# Fitting an antibody to a bacterial endonuclease

How does an antibody hold a surface where oily side chains, charges and bare backbone lie side by side? This site on a bacterial endonuclease offers all three. Covering its leucines can bury a neighboring charge, while its glycines have no side chain to grip.

The target sequence is: MKPWYVYILRCADDTLYTGITNDLEMRLRTHAEGRGAKYTRGRLPVELLYREQATSRGEATRREMAIKRLPRQGKLALVGGQGG

The starting antibody Fv is: VH: DVQLVESGGGLVQPGGSLRLSCTVSGISLKLYGITWVRQAPGKGLEYIGYIFSSGATQYADSVKGRFTISKDTSKNTVYLQMNSLRAEDTAVYYCARGLGGNTAMNLWGQGTLVTVSS VL: DIQMTQSPSTLSASVGDRVTITCQSSQNIKNDEAVSWYQQKPGKAPKLLIYWASILQSGVPSRFSGSGSGTEFTLTISSLQPDDFATYYCAGRVGLSPLTFGQGTKLEIK

Predicted starting complex, target first:
Amino acid sequence: MKPWYVYILRCADDTLYTGITNDLEMRLRTHAEGRGAKYTRGRLPVELLYREQATSRGEATRREMAIKRLPRQGKLALVGGQGG
Amino acid sequence: DVQLVESGGGLVQPGGSLRLSCTVSGISLKLYGITWVRQAPGKGLEYIGYIFSSGATQYADSVKGRFTISKDTSKNTVYLQMNSLRAEDTAVYYCARGLGGNTAMNLWGQGTLVTVSS
Amino acid sequence: DIQMTQSPSTLSASVGDRVTITCQSSQNIKNDEAVSWYQQKPGKAPKLLIYWASILQSGVPSRFSGSGSGTEFTLTISSLQPDDFATYYCAGRVGLSPLTFGQGTKLEIK
């Protein structure tokens, strides 16, 4: 089974987008080609800032909701904690 | 561990060409972009260009039209093709990875020296 | 493209001193995301100290701190140690424009 990810993109207008996927490479390509979320289609190019693996889709969804509620500084703190 | 290793530096005559490689381990170039930065002897750091995970590229004005960045994701390697070289291109060339794309470069290669001289 | 102007170009200081290096951008940098600070010693690659203006990179001593917003950003070393004598660079950009480095500040032992 493919792992689930929660991820954060930096958009061209410096806003942050949070999503989930079980295929991060394909999802980034979808965003980059302008076939992703409505939010990111108007804000290309985007760049991956953060990813974290979740044990299930349900866990990924809960993490996505929690991350979306964080203020910008909180989201950036997650990025800084991911090391290499 | 994530590592970046530059190679391909050397001595080249003005007007010549040289291709540098940046071999990346520990992260996928399908997910992350790579920055090129150079430093002339005794001088400061200068941004050269960036390749996005998508394959799109961005260049500093000083090299636009002469330098091309590409990648081979099957080899997890980024290339810097340098054409029409000038004496002012003499520098140590670094590849780097950023936390924020090309903004928070937390990982750098060791650099490779390019000398452009008659 | 923006310009990043560092001051001073050279700074002489003693172990234990508090030092401040300033970086001025030619354009307003929205918030803190696009500003970072690097340390470089001769013959070595740069090392990230501070990113997004104020966040300390993992493994960097807490005597380093960054602050600022808009057009003015600072790096502060609260109590200089022998290992801190090096050249320091800021870097910044607006949006996804090309990154620009400051010209550098050489911190020398007094």

Antibody residues carry H: for the heavy chain or L: for the light chain, numbered sequentially along each, and unprefixed residues belong to the target. Every structure and effect here comes from computation, with no experiment behind it. Each design makes one or more swaps in the template, the best design so far, and is compared with it.

## The heavy-chain loops

Consider H:S28→G with H:F52→D. Does the pair raise, lower or preserve predicted binding? It lowers it sharply, and the antibody can no longer be placed reliably. In the template, H:S28 only grazes E25, while the H:F52 ring lies against P45 and E47. Aspartate would remove that ring and bring negative charge toward E47, a plausible cause, though the glycine may contribute.

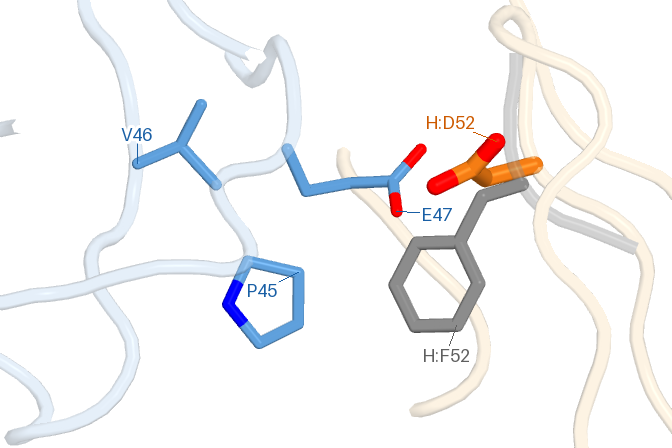
H:F52→D is laid onto the template's pose near P45, V46 and E47, with the old side chain gray, the new one orange and target residues blue. Each close-up shows one of several predicted models, with close polar atoms joined by dashes; the description keeps to bonds found in a majority of the models.

Does binding survive H:F52→T, H:G100→Y and H:G101→K intact? No, it is predicted to weaken greatly, with no dependable pose. Threonine offers P45 and E47 much less surface than phenylalanine. The two CDR-H3 glycines skim L49, with H:G100 also near R10 and H:G101 near E47, so large replacements may not fit.

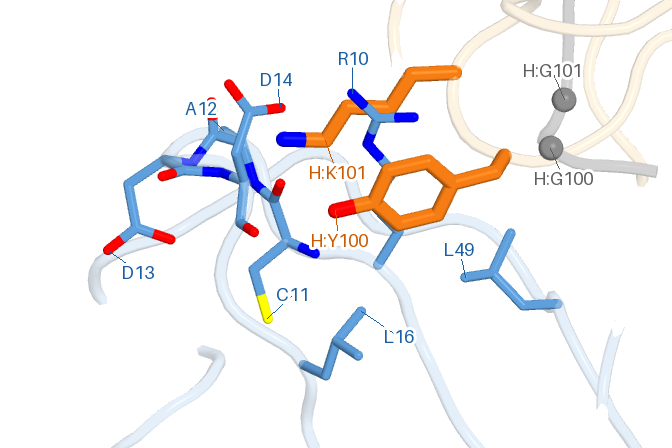
H:G100→Y and H:G101→K are overlaid on the template's pose near R10, D14 and L49.

What is the expected outcome of H:N106→H? Probably much improved binding. The asparagine hardly reaches G83 and G84, at the end of the modelled target chain. Histidine hydrogen-bonds to the G84 backbone and rests against that residue, and H:V2 and H:L107 also close in on it. A flat, polar ring seems well suited to exposed backbone. This design becomes the template.

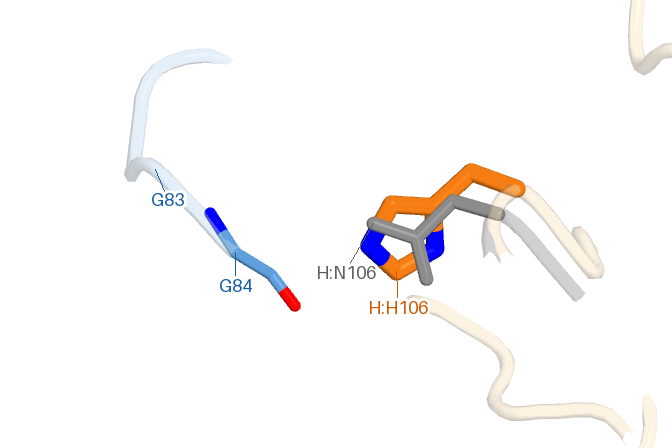
H:N106→H is shown beside G83 and G84.

Would H:F52→M with L:L96→N be expected to raise or lower binding? Lower it, most likely, and by a lot, leaving the pose uncertain. Both original residues touch P45, with H:F52 also covering E47 and L:L96 reaching A12. Trading a ring for a flexible chain and a leucine for a polar amide may loosen the cover over the proline from both sides.

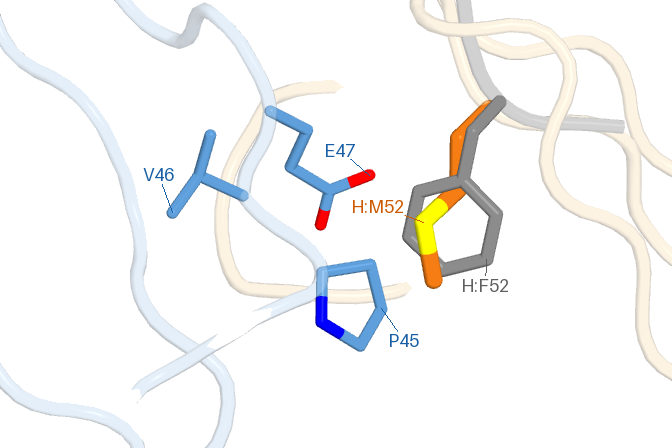
H:F52→M is superimposed on the template's pose beside P45, V46 and E47.

Is binding lost with H:K30→D? Yes, predicted binding declines steeply, and no trustworthy pose emerges. The lysine lies along the target's E25. Aspartate is shorter and reverses the charge beside that glutamate, so repulsion is the natural inference for this lone swap.

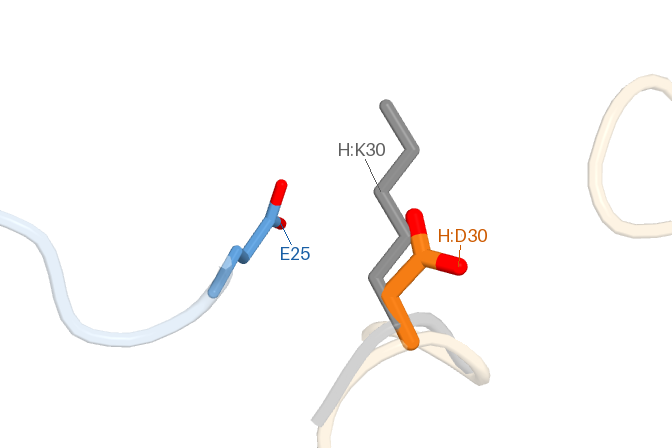
H:K30→D is shown next to E25.

Is the variant with H:Y32→F, H:G100→F and H:G101→Q a weaker or stronger partner? Far weaker, the model suggests, and its placement is unsettled. In the template, H:Y32 leans on L48, the H:G100 backbone hydrogen-bonds to R10, and H:G101 passes close to E47 and L49. Phenylalanine could still cover L48, so suspicion falls more on the replaced glycines, though the swaps cannot be separated.

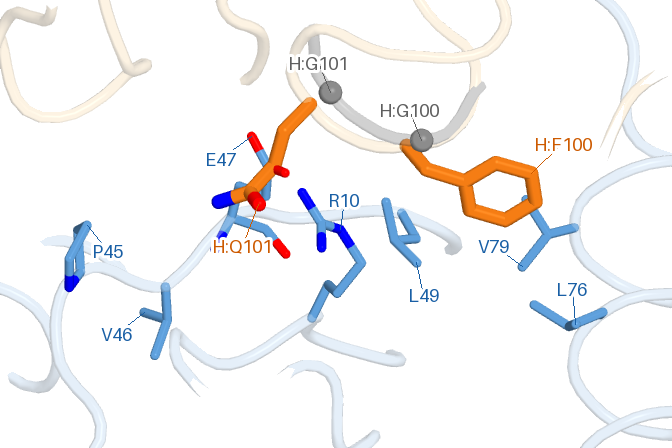
H:G100→F and H:G101→Q are laid onto the template's pose near R10, E47 and L49.

Consider H:G101→K by itself. Does predicted binding rise, fall or hold? It falls a long way. Lysine might seem a natural partner for E47, yet it only brushes it. H:N102 gains a hydrogen bond to R10, but H:G100 loses its own, H:H106 loses its bond to G84, and H:V2 moves off that residue. The loop apparently depends on the small size or flexibility of this glycine.

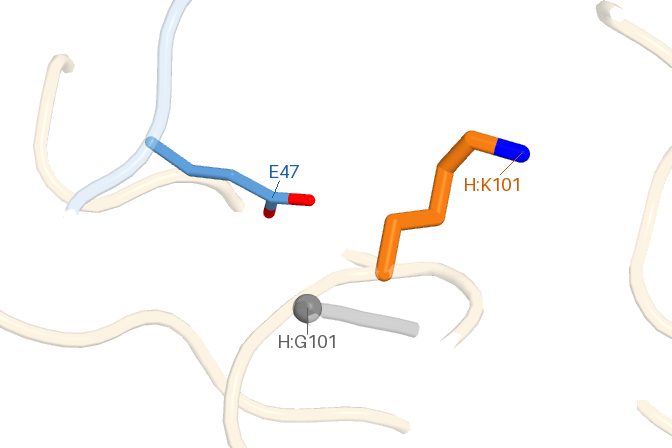
H:G101→K is shown with E47.

Does binding survive H:L31→Y intact? No, the prediction is much weaker, without a credible pose. The leucine nestles among L24, E25, L28 and L48, a largely hydrophobic patch. A rigid tyrosine ring with a polar tip may simply be the wrong shape for it.

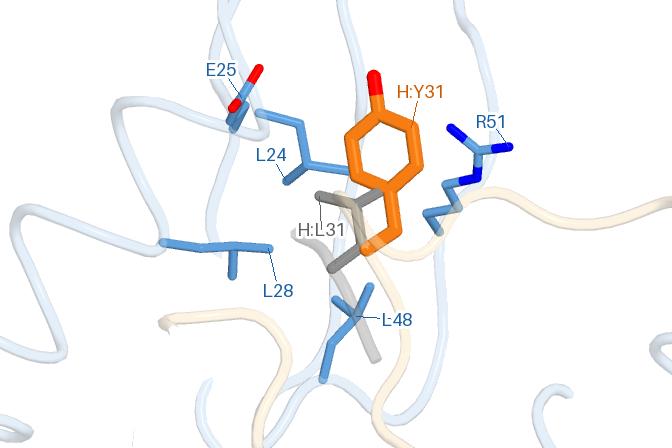
H:L31→Y is shown among L24, E25, L28, L48 and R51.

## The light chain and its heavy-chain neighbors

What is the expected outcome of L:G95→I with L:L96→G? Probably improved binding. The glycine at L:95 only skirts A12 and D14, whereas isoleucine settles against D13 and D14. Position L:96 gives up A12 and P45, so the loop's bulk in effect moves over by one residue. H:N102 gains a hydrogen bond to R10, while H:V2, H:H106 and H:L107 fit less closely around G84. The new contacts seem to outweigh the losses, and both swaps enter the template.

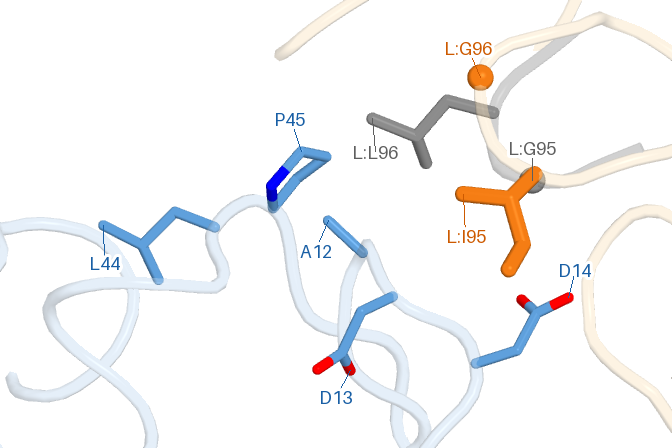
L:G95→I and L:L96→G are shown near A12, D13, D14 and P45.

Would H:K30→R, H:L31→M and L:Y51→K together be expected to raise or lower binding? Raise it, most likely. Arginine stays against E25, although without the salt bridge that lysine makes in the template. Methionine keeps L24, E25 and L28 and adds L48, which has slipped from the leucine's reach, perhaps because an unbranched chain can follow the patch's contours. L:K51 lies on G80 as the tyrosine does and adds a hydrogen bond to its backbone, while H:V2 returns to G84. No one swap can claim the gain, and all three are carried forward.

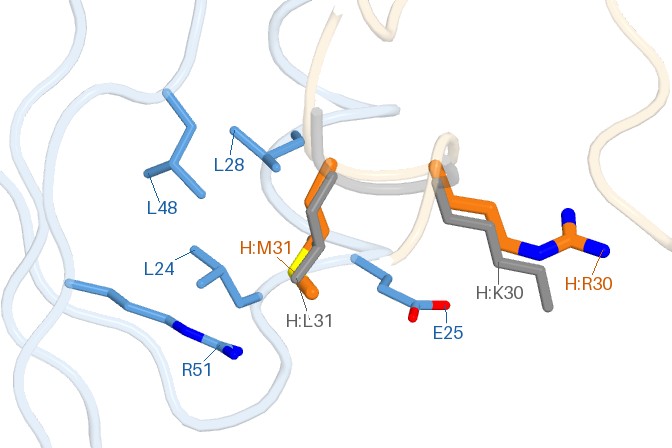
H:L31→M and H:K30→R are shown by L24, E25, L28 and L48.

Is binding lost with H:H106→N and L:E33→D? Yes, it is predicted to drop heavily. The aspartate keeps the salt bridge to R72, adds one to R10 and touches L76, though it remains near the like-charged D14. Asparagine still hydrogen-bonds to G84 but lacks the ring's close fit. Elsewhere, new backbone bonds form to E47, but H:V2 leaves G84, H:Y32 leaves L48, H:N102 releases R10, and H:R30 nears the positive R29. Given the earlier effect of histidine alone, its removal is the likelier culprit.

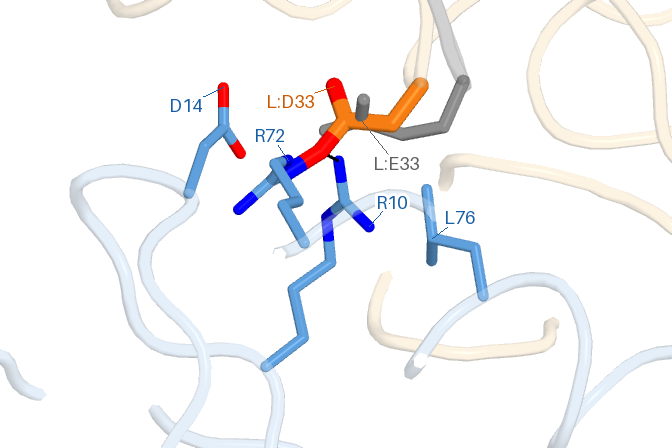
L:E33→D is shown among R10, D14, R72 and L76.

Is the variant with H:Y50→F, L:E33→D and L:A34→Y a weaker or stronger partner? Apparently neither, in the model. Phenylalanine stays against E47 but has no hydroxyl to bond with it, while the backbones of H:G33 and H:S53 take up bonds to that glutamate. L:D33 keeps the R72 salt bridge and touches L76. L:Y34 contacts and hydrogen-bonds to D14, where alanine has no lasting contact. Gains and losses may cancel, and the template stays as it is.

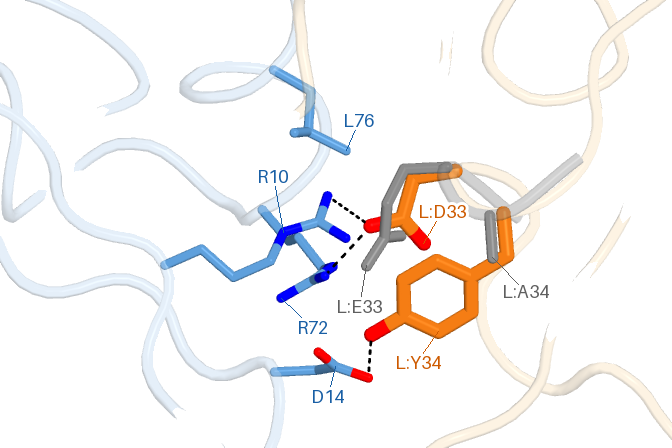
L:E33→D and L:A34→Y are shown with R10, D14, R72 and L76.

## The strands and the glycine-rich end

Consider H:F52→W with H:G100→D. Do they raise, lower or preserve predicted binding? They lower it. Tryptophan still covers P45 and E47, and aspartate keeps the backbone bond to R10 without forming a salt bridge. The visible loss is in the other chain, where L:K51 lets go of G80. The local contacts do not explain this, although a small shift of the whole antibody might.

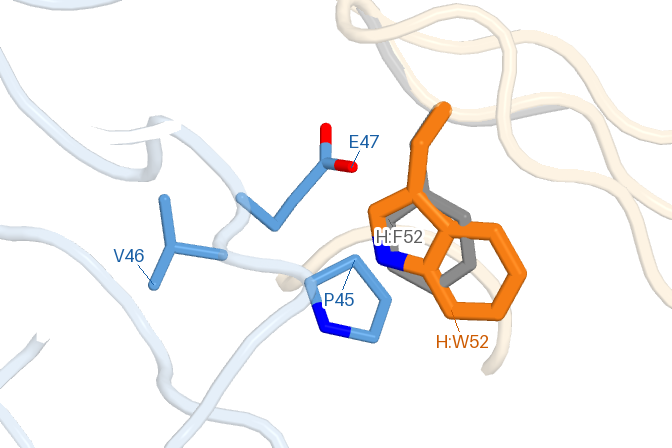
H:F52→W is shown against P45, V46 and E47.

Does binding survive H:L99→F and L:K51→R intact? No, it is expected to weaken markedly. Phenylalanine presses against V79 and G80, which leucine only approaches. Arginine, however, loses both the lysine's hydrogen bond and its fit against G80, and merely grazes A77. H:N102 also releases R10. The two larger side chains may be competing for room around G80.

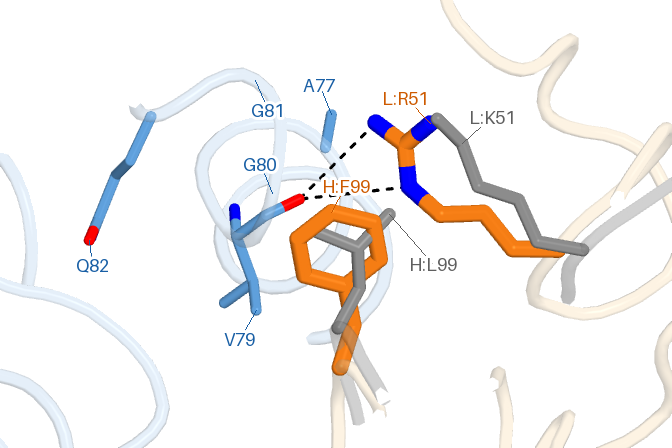
H:L99→F and L:K51→R are shown near A77, V79 and G80.

What is the expected outcome of H:R97→H, L:E33→R and L:I95→Y? Probably diminished binding. Histidine at H:97 loses the arginine's bond to the G84 backbone, perhaps for lack of reach. The charge reversal at L:33 removes the R72 salt bridge, leaving a faint touch on Q73, and tyrosine at L:95 meets A12 and D13 instead of D13 and D14. H:V2 and H:H106 loosen from G84, and H:N102 from R10. New contacts from H:S53 to E47 and H:L99 to L49 seem not to compensate.

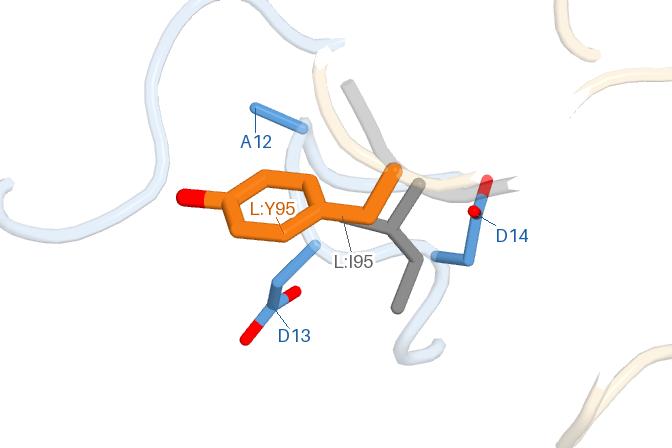
L:I95→Y is shown beside A12, D13 and D14.

Would H:N102→L with H:L107→G be expected to raise or lower binding? Lower it, most likely, and severely. Leucine cannot make the asparagine's hydrogen bond to R10, and glycine removes a side chain that rests on G84 in the current template. Neither new residue holds a contact, and H:V2 also leaves G84. A new backbone bond from H:G33 to E47 appears to be a poor exchange.

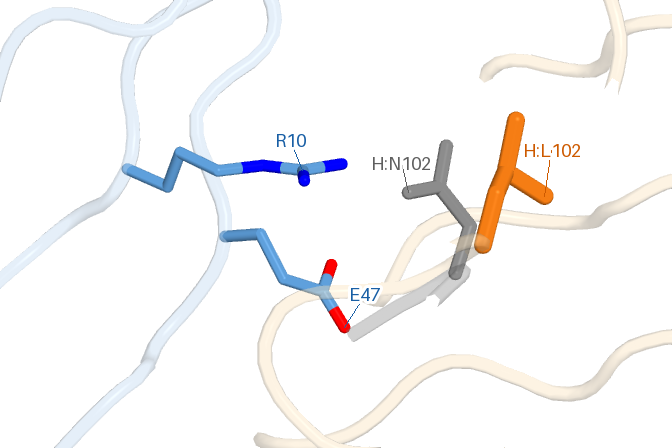
H:N102→L is shown near R10 and E47.

Is binding lost with H:M31→T, H:N102→G and H:L107→F? Yes, the predicted decline is large. The short threonine retains only L28 from methionine's patch, glycine gives up R10, and phenylalanine skims G83 instead of resting on G84. H:V2 and the H:H106 hydrogen bond also leave G84, and H:Y50 fits less closely against E47. New bonds from H:S28 to E25, and from H:G33 and H:S53 to E47, seemingly cannot offset losses in so many places.

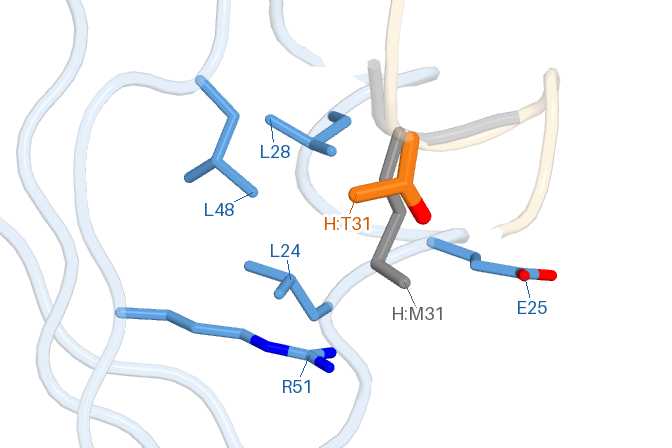
H:M31→T is shown among L24, E25, L28 and L48.

## What the target asks of a binder

The best design combines H:K30→R, H:L31→M, H:N106→H, L:Y51→K, L:G95→I and L:L96→G. It is predicted to bind far better than the starting antibody, with a confidently modelled interface.

Its sequence is: VH: DVQLVESGGGLVQPGGSLRLSCTVSGISLRMYGITWVRQAPGKGLEYIGYIFSSGATQYADSVKGRFTISKDTSKNTVYLQMNSLRAEDTAVYYCARGLGGNTAMHLWGQGTLVTVSS VL: DIQMTQSPSTLSASVGDRVTITCQSSQNIKNDEAVSWYQQKPGKAPKLLIKWASILQSGVPSRFSGSGSGTEFTLTISSLQPDDFATYYCAGRVIGSPLTFGQGTKLEIK

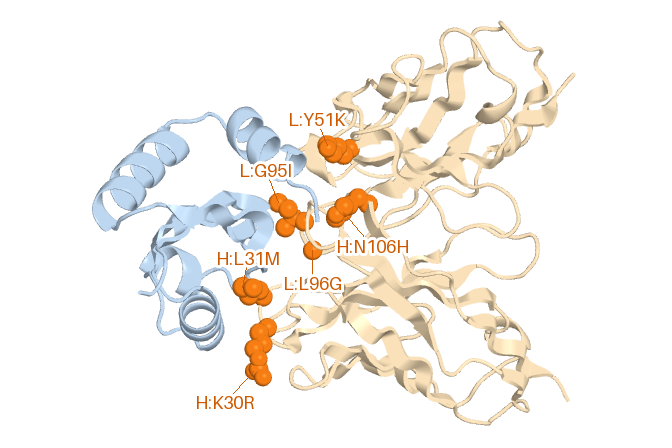
The final complex is shown with the target pale blue, the antibody pale orange and the side chains that differ from the start as orange spheres.

At the target's glycine-rich end, the predictions favor backbone hydrogen bonds backed by a close fit. Histidine at H:106 has the clearest support, working around G84 with H:R97, H:L107 and H:V2. Nearby, L:K51 bonds to G80, and L:W52 covers L76, V79 and G80.

On the leucine patch, they favor a flexible hydrophobic side chain at H:31, methionine or leucine, with H:Y32 on L48 and a long, positive residue at H:30 beside E25. Over P45 and E47, the best design keeps H:F52 and H:Y50; every replacement of H:F52 fares worse, though none is tested alone. R10 is served by the H:G100 backbone and the H:N102 amide, R72 by an acidic residue at L:33, and D13 and D14 by isoleucine at L:95, paired with glycine at L:96.

The predictions argue against negative charge at H:30, tyrosine at H:31, and bulky replacements for the CDR-H3 glycines, most directly H:G101. They also discourage trading contacts at G80, G84 or R10 for extra hydrogen bonds to E47, which appear repeatedly in designs that do no better.